Student: The target is the transcription elongation factor from Thiothrix: MINKIALRETMLSLELDKLHTVEANYQEFLQQARVDNTDGYDDDELSHALESSDMAALLDQSIHEYQEKIDRLKAIDFSPRTQVEPGAVVKFKNRHFVISVATNQFECTGESYMGISADAPVYAALQGLEAGDTFDLNGKEVKIQAVY

The starting minibinder is: MNFIEFFLKELEEAQKLEKEYGVDGGKYDLINEAFDILKIMRKEGYSEEEIKEIRKELKEELEKYFLQ

A model of the two together, with the target as the first chain:
């Protein structure tokens, strides 16, 4: 019961929501830092503002990461297939993994998923395999239950 | 659970999934979580000194995670 059209749209929507959230946080952070610097009569307040600017680099990295994930999702072909490759859903250990971009766990149409990047080490072990094949996961042999 | 304990629990869960499944996804979500914590603290009326201390701790934990 895998709806790949809904899956692709859900993943795009979630990454877009994350991008919009981090962009909003970045703008609020920059605005707050500007206000604090303008009002900085106190050395402790100026030091506080400078510490906050160190976090700006992490936000900037996050923006670029979400932008890249969105671009990759748009380029991936999600059509049904039998081999593990970008666009496939792979079932192992009773969990569904989407070969696409790295994500936390999310829900789509009553099923739970997690995204795996094609750059992830686990994908190197999975690539090209089919349902019934086994692969090494952290030193343990794991069976692929299904590929969609 | 205080704010840092909550954040560390989320970070530990991300690391556990990374180790178990060999994934490295979701780590940038933790940056948003850190900023969401600070926004919640402001909304709840915590003092700027309290917020400054939590921001410092969150920054340190994130740096350990990303820089190693």
């Amino acid at each position: 019961m895998i709806n790949k059209i809904a899956l692709r749209e859900t993943m795009l929507s979630l990454e877009l929501d994350k991008l919009h959230t981090v962009e909003a946080n970045y703008q609020e952070f920059l605005q707050q830092a500007r206000v604090d610097n303008t009002d900085g009569y106190d050395d402790d307040e100026l030091s506080h503002a400078l510490e906050s600017s160190d976090m700006a680099a992490l936000l900037d990295q996050s923006i670029h990461e979400y932008q890249e994930k969105i671009d990759r999702l748009k380029a991936i072909d999600f059509s049904p297939r039998t081999q593990v490759e970008p666009g496939a859903v792979v079932k192992f250990k009773n969990r569904h993994f989407v070969i696409s971009v790295a994500t936390n766990q999310f829900e789509c149409t009553g099923e739970s998923y997690m995204g795996i990047s094609a750059d992830a080490p686990v994908y190197a072990a999975l690539q090209g395999l089919e349902a019934g094949d086994t692969f090494d996961l952290n030193g343990k042999e794991v069976k692929i239950q299904a590929v969609y | 659970m205080n704010f840092i304990e909550f954040f560390l629990k989320e970070l530990e869960e991300a690391q556990k999934l990374e180790k178990e499944y060999g994934v490295d996804g979701g780590k940038y979500d933790l940056i948003n979580e850190a900023f969401d914590i600070l926004k919640i603290m402001r909304k709840e009326g915590y003092s700027e000194e309290e917020i400054k201390e939590i921001r410092k701790e969150l920054k340190e934990e994130l740096e350990k995670y990303f820089l190693q």

All structures and binding outcomes here are computed predictions, not measurements.

What does D29->M do in the binder's second helix?

Tutor: It is predicted to be damaging. D29 forms a salt bridge with target K18 and hydrogen bonds with target Y66. Methionine has neither the charge nor the polar tip, which probably explains the loss, though its own placement is uncertain. The starting design remains the template, the best design so far, on which each variant is built.

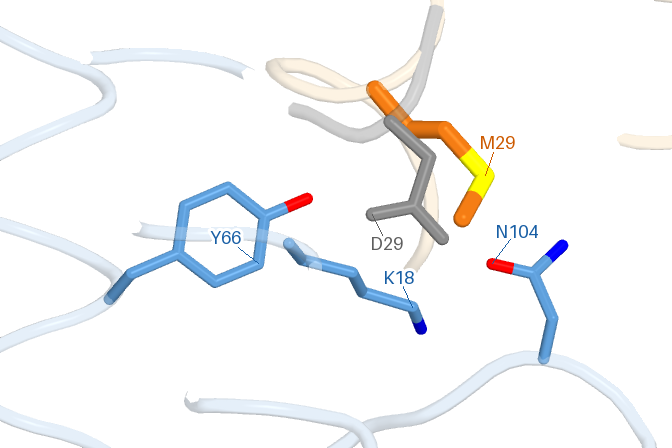
D29->M beside target K18, Y66 and N104, with the old side chain gray, the new one orange and target residues blue. Each close-up shows one of several predicted models, with close polar atoms joined by dashes; some don't hold up in repeat predictions, and the text doesn't count them.

Student: What about E48->T in the third helix?

Tutor: That is predicted to be tolerated. E48 has no stable partner, and threonine only grazes target D36. Binder R42 gains a contact with target Q32, but without an overall advantage the change is not kept.

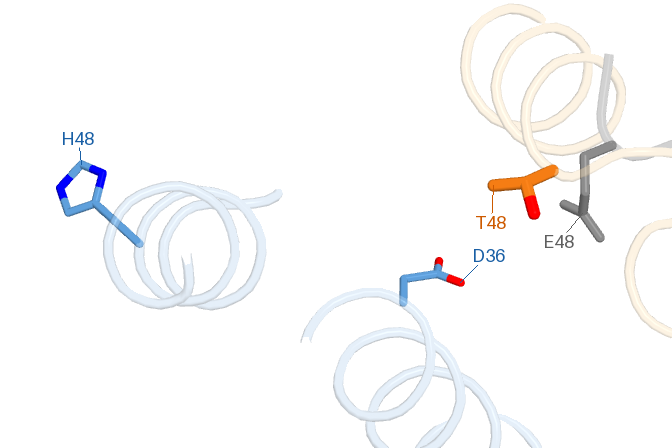
E48->T with target D36 and H48.

Student: And K52->L, a turn further along?

Tutor: Affinity is expected to stay about the same, so K52 stays. Both side chains rest against target H48, suggesting that this contact needs no positive charge.

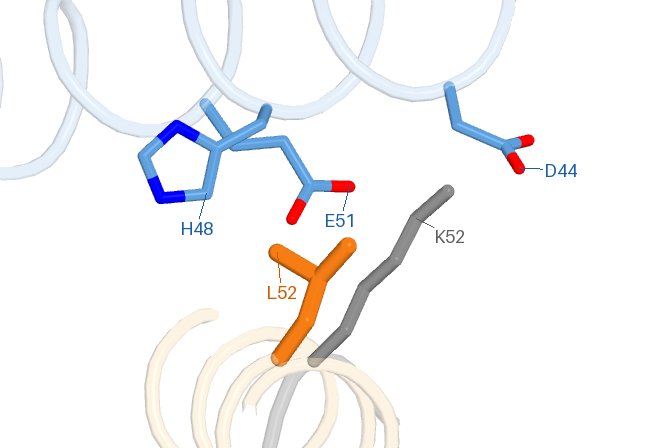
K52->L near target D44, H48 and E51.

Student: How does G25->Y fare, in the loop between the first two helices?

Tutor: It is predicted to be harmless. Glycine only brushes target T103, whereas tyrosine lies against target N104 and hydrogen bonds to it. However, hydrogen bonds from binder Y21 to target R95 and from binder N32 to target N25 disappear, perhaps cancelling the gain. The template keeps glycine.

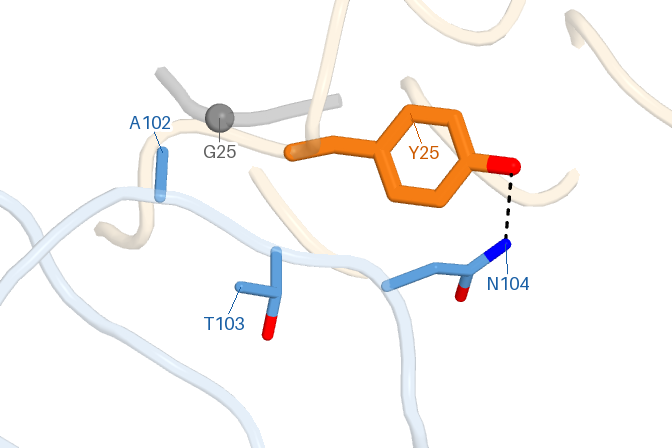
G25->Y alongside target A102, T103 and N104.

Student: What happens with E20->Q in the first helix?

Tutor: The modelled interface holds steady. Glutamine gives up the salt bridge to target K93 but preserves the backbone hydrogen bond to target N138. That charge pair seems dispensable, though E20 is retained.

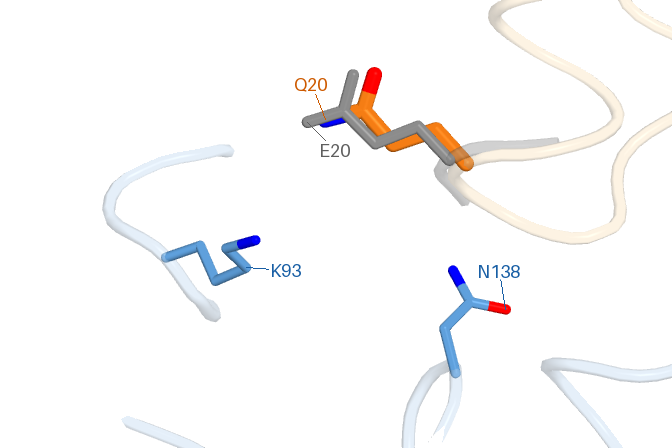
E20->Q with target K93 and N138.

Student: What about G22->N in the loop?

Tutor: This change is expected to enhance affinity greatly. Glycine only skims the target around V122, L137 and N138. Asparagine nestles against V122 and L137, hydrogen bonds to N138, and makes a backbone-to-backbone hydrogen bond with V122. Nearby, binder D24 gains a hydrogen bond to target S117 and binder V23 reaches target F97, so the whole loop may be better seated. This variant becomes the template.

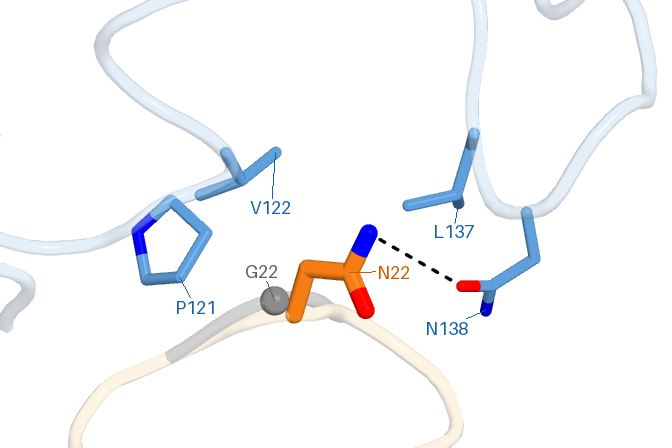
G22->N among target P121, V122, L137 and N138.

Student: And N22->Q at the same position?

Tutor: Glutamine is predicted to be tolerated. It offers the same amide on a longer arm, preserving the hydrogen bonds to target V122 and N138 and the contact with target L137. The extra length brings no clear benefit, so N22 stays.

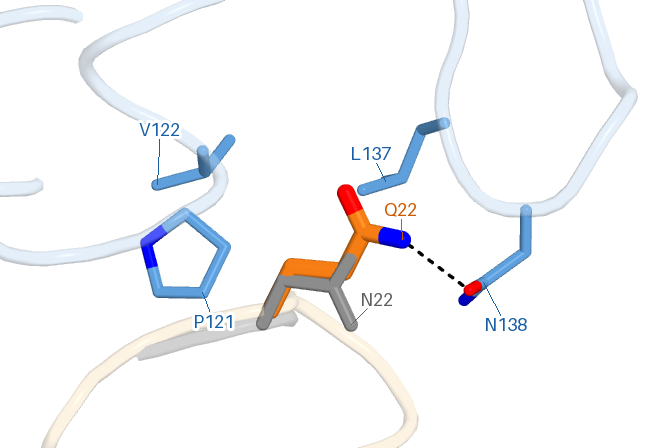
N22->Q with target P121, V122, L137 and N138.

Student: What does D24->N do, further along the loop?

Tutor: The modelled interface deteriorates. Aspartate sits against target A102 and A120 and hydrogen bonds to target S117. Asparagine loses that bond and makes only glancing contact. Since the two are similar in size, the charged carboxylate may be the better partner for the serine. D24 is kept.

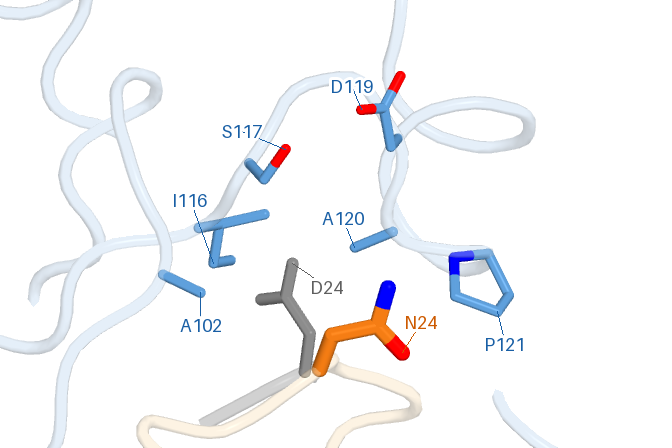
D24->N near target A102, S117, D119, A120 and P121.

Student: How about Y28->E in the second helix?

Tutor: It is predicted to be harmless. Tyrosine spreads over target Q61, S62, E65 and Y66. Glutamate keeps the contacts with E65 and Y66 and adds a salt bridge to target K69, but it also brings its negative charge close to E65. These effects may balance, and the template retains Y28.

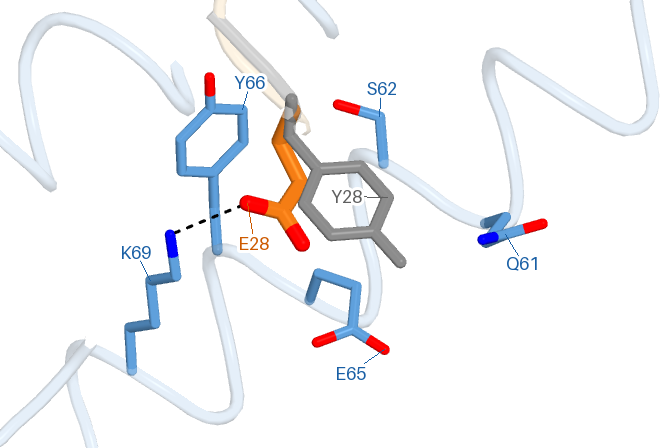
Y28->E facing target Q61, S62, E65, Y66 and K69.

Student: Back in the loop, what about N22->F?

Tutor: That is expected to reduce affinity sharply. Phenylalanine touches target N138 but loses asparagine's hydrogen bonds and its fit against target V122 and L137. The bond from binder D24 to target S117 goes too. With glycine and phenylalanine both far behind asparagine, and glutamine level with it, the site appears to favor an amide over mere bulk. N22 remains.

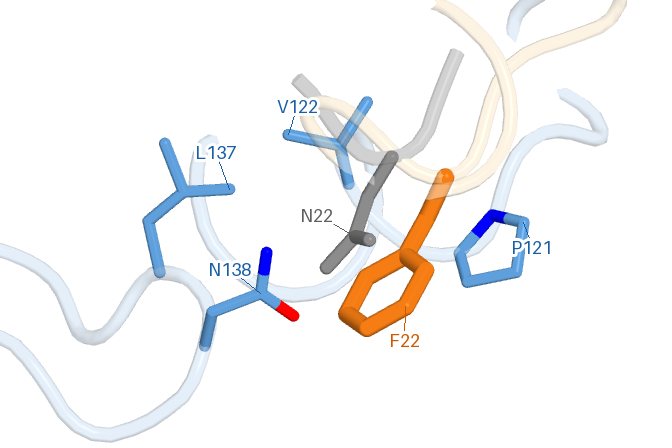
N22->F beside target P121, V122, L137 and N138.

Student: What does L30->Y do in the second helix?

Tutor: It is predicted to be advantageous. Leucine has no lasting contact with the target, while tyrosine leans on target N104. The longer aromatic side chain plausibly spans a gap that leucine cannot. Although binder Y28 loses its hydrogen bond to target Q61, Y30 joins N22 in the template.

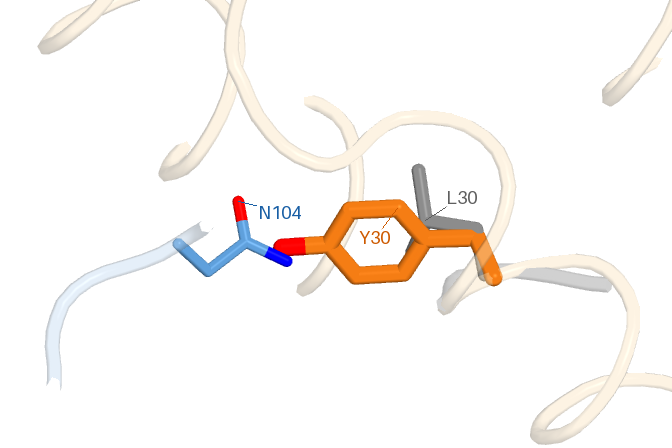
L30->Y with target N104.

Student: And K59->L in the third helix?

Tutor: Expected affinity hardly moves. Both residues touch target D54 and M55. Leucine trades the salt bridge with D54 for a hydrophobic contact with target L58, apparently an even exchange. K59 stays.

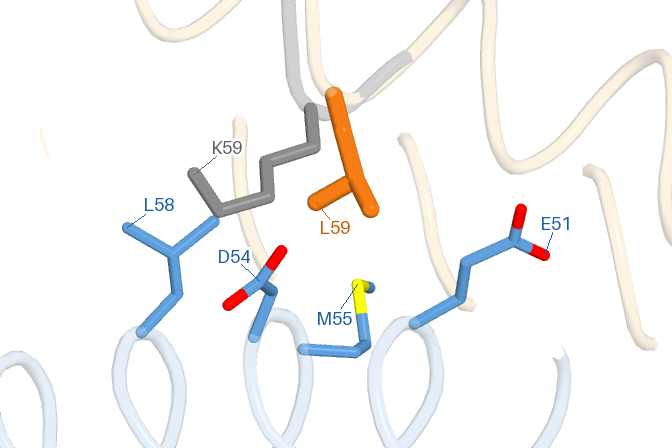
K59->L near target E51, D54, M55 and L58.

Student: What about R55->Q, a turn earlier?

Tutor: The change is predicted to be tolerated, but is not adopted. Glutamine lies against target M55 just as arginine does, so the charge seems unimportant for that contact.

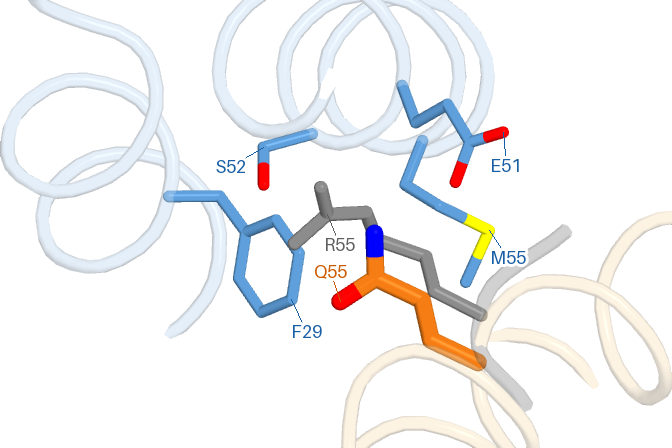
R55->Q with target F29, E51, S52 and M55.

Student: How does L17->I fare in the first helix?

Tutor: The modelled interface is about as good as before. Leucine lightly brushes target R95 and M114, and isoleucine meets M114 more fully. That small adjustment seems to matter little, so L17 remains.

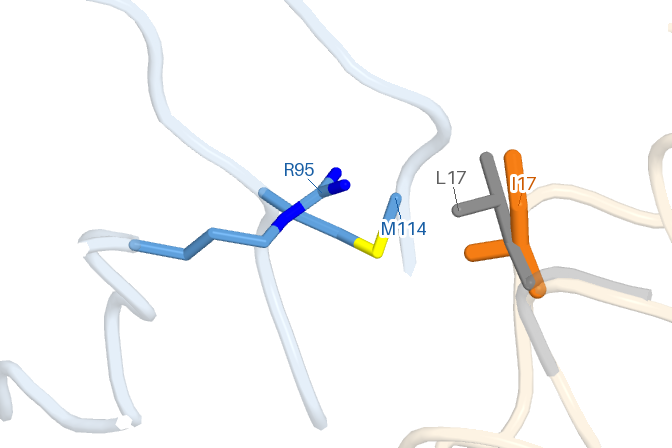
L17->I beside target R95 and M114.

Student: What happens with N32->H in the second helix?

Tutor: It is predicted to be very harmful. Asparagine fits against target T21 and V22 while hydrogen bonding to target N25 and the backbone of target K18. Histidine touches K18 and T21 but makes neither bond. Other contacts vanish too: binder D29 with target N104, binder F35 with target M55, and binder K39 with target N25. The bulkier ring may unsettle the helix's fit. N32 is kept.

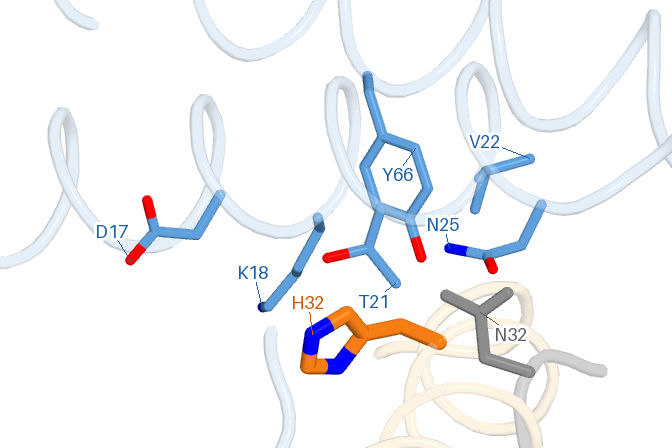
N32->H among target K18, T21, V22 and N25.

Student: And G26->A in the loop?

Tutor: Alanine is predicted to be harmless. Glycine's backbone hydrogen bonds to target T103 and N104 give way to simple contact with T103, and binder Y30 loses touch with N104. The contacts do not explain why this costs so little. The template keeps G26.

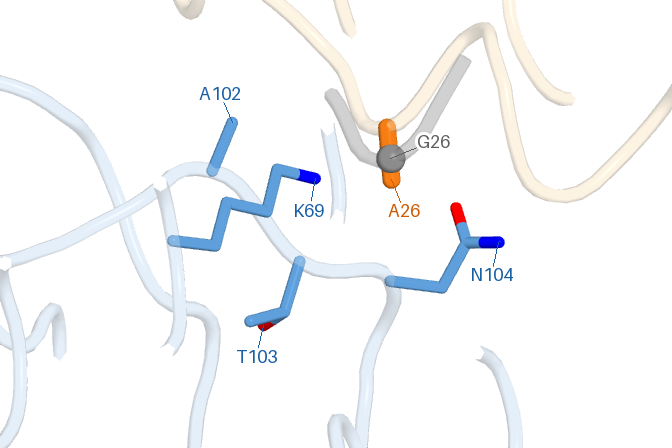
G26->A with target K69, A102, T103 and N104.

Student: What about R42->T in the second helix?

Tutor: Affinity is expected to be essentially unchanged. Arginine reaches target Q32, while the shorter threonine finds no steady partner, suggesting that this contact contributes little. R42 stays.

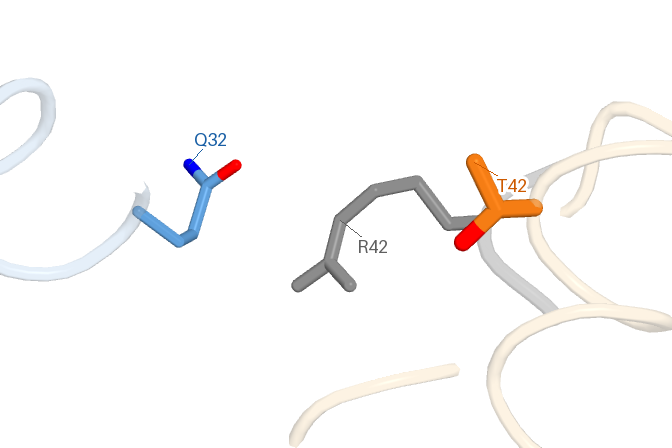
R42->T near target Q32.

Student: What does R55->K do in the third helix?

Tutor: It is predicted to be tolerated. Lysine preserves both the charge and the contact with target M55. Arginine, glutamine and lysine all have a hydrocarbon stretch, which may be all this contact uses. The template is unchanged.

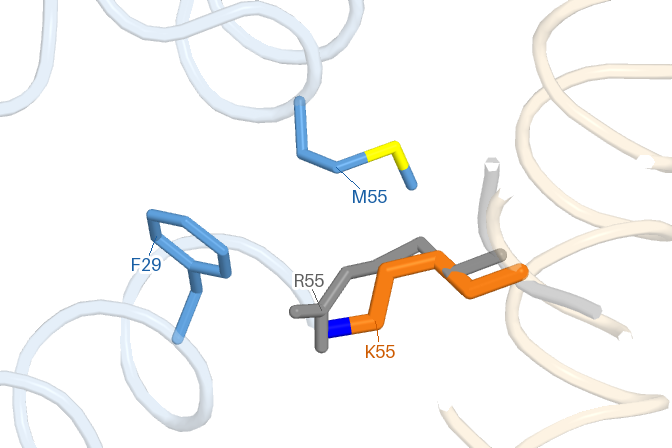
R55->K beside target F29 and M55.

Student: Which design comes out best overall?

Tutor: The one carrying G22->N/L30->Y, whose modelled interface is confidently predicted and greatly improved over the start: MNFIEFFLKELEEAQKLEKEYNVDGGKYDYINEAFDILKIMRKEGYSEEEIKEIRKELKEELEKYFLQ

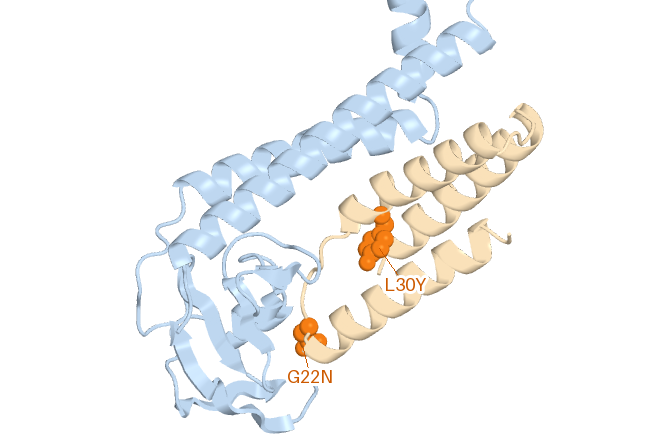
The whole final complex, with the target pale blue, the binder pale orange and the side chains from G22->N/L30->Y as orange spheres.

Student: So what does this target want from a binder?

Tutor: The predictions favor closely fitted polar side chains in the binder's loop and second helix. In the loop, that means asparagine or glutamine at 22, against target V122, L137 and N138, and aspartate at 24 for target S117. In the helix, they favor aspartate at 29 for target K18 and Y66, tyrosine at 30 to reach target N104, and asparagine at 32 to link target N25 with the K18 backbone.

Around these, binder Y21 and V23 cover the hydrophobic patch at target F97, while binder I31, F35 and L62 meet the one formed by target F29, M55, L58 and L59, though no variant tests those positions. Binder positions 17, 20, 25, 26, 28, 42, 48, 52, 55 and 59 accept the substitutions tried without a predicted gain.

The predictions argue against glycine or phenylalanine at binder position 22, histidine at 32, and giving up the acids at 24 and 29, at least for asparagine and methionine respectively.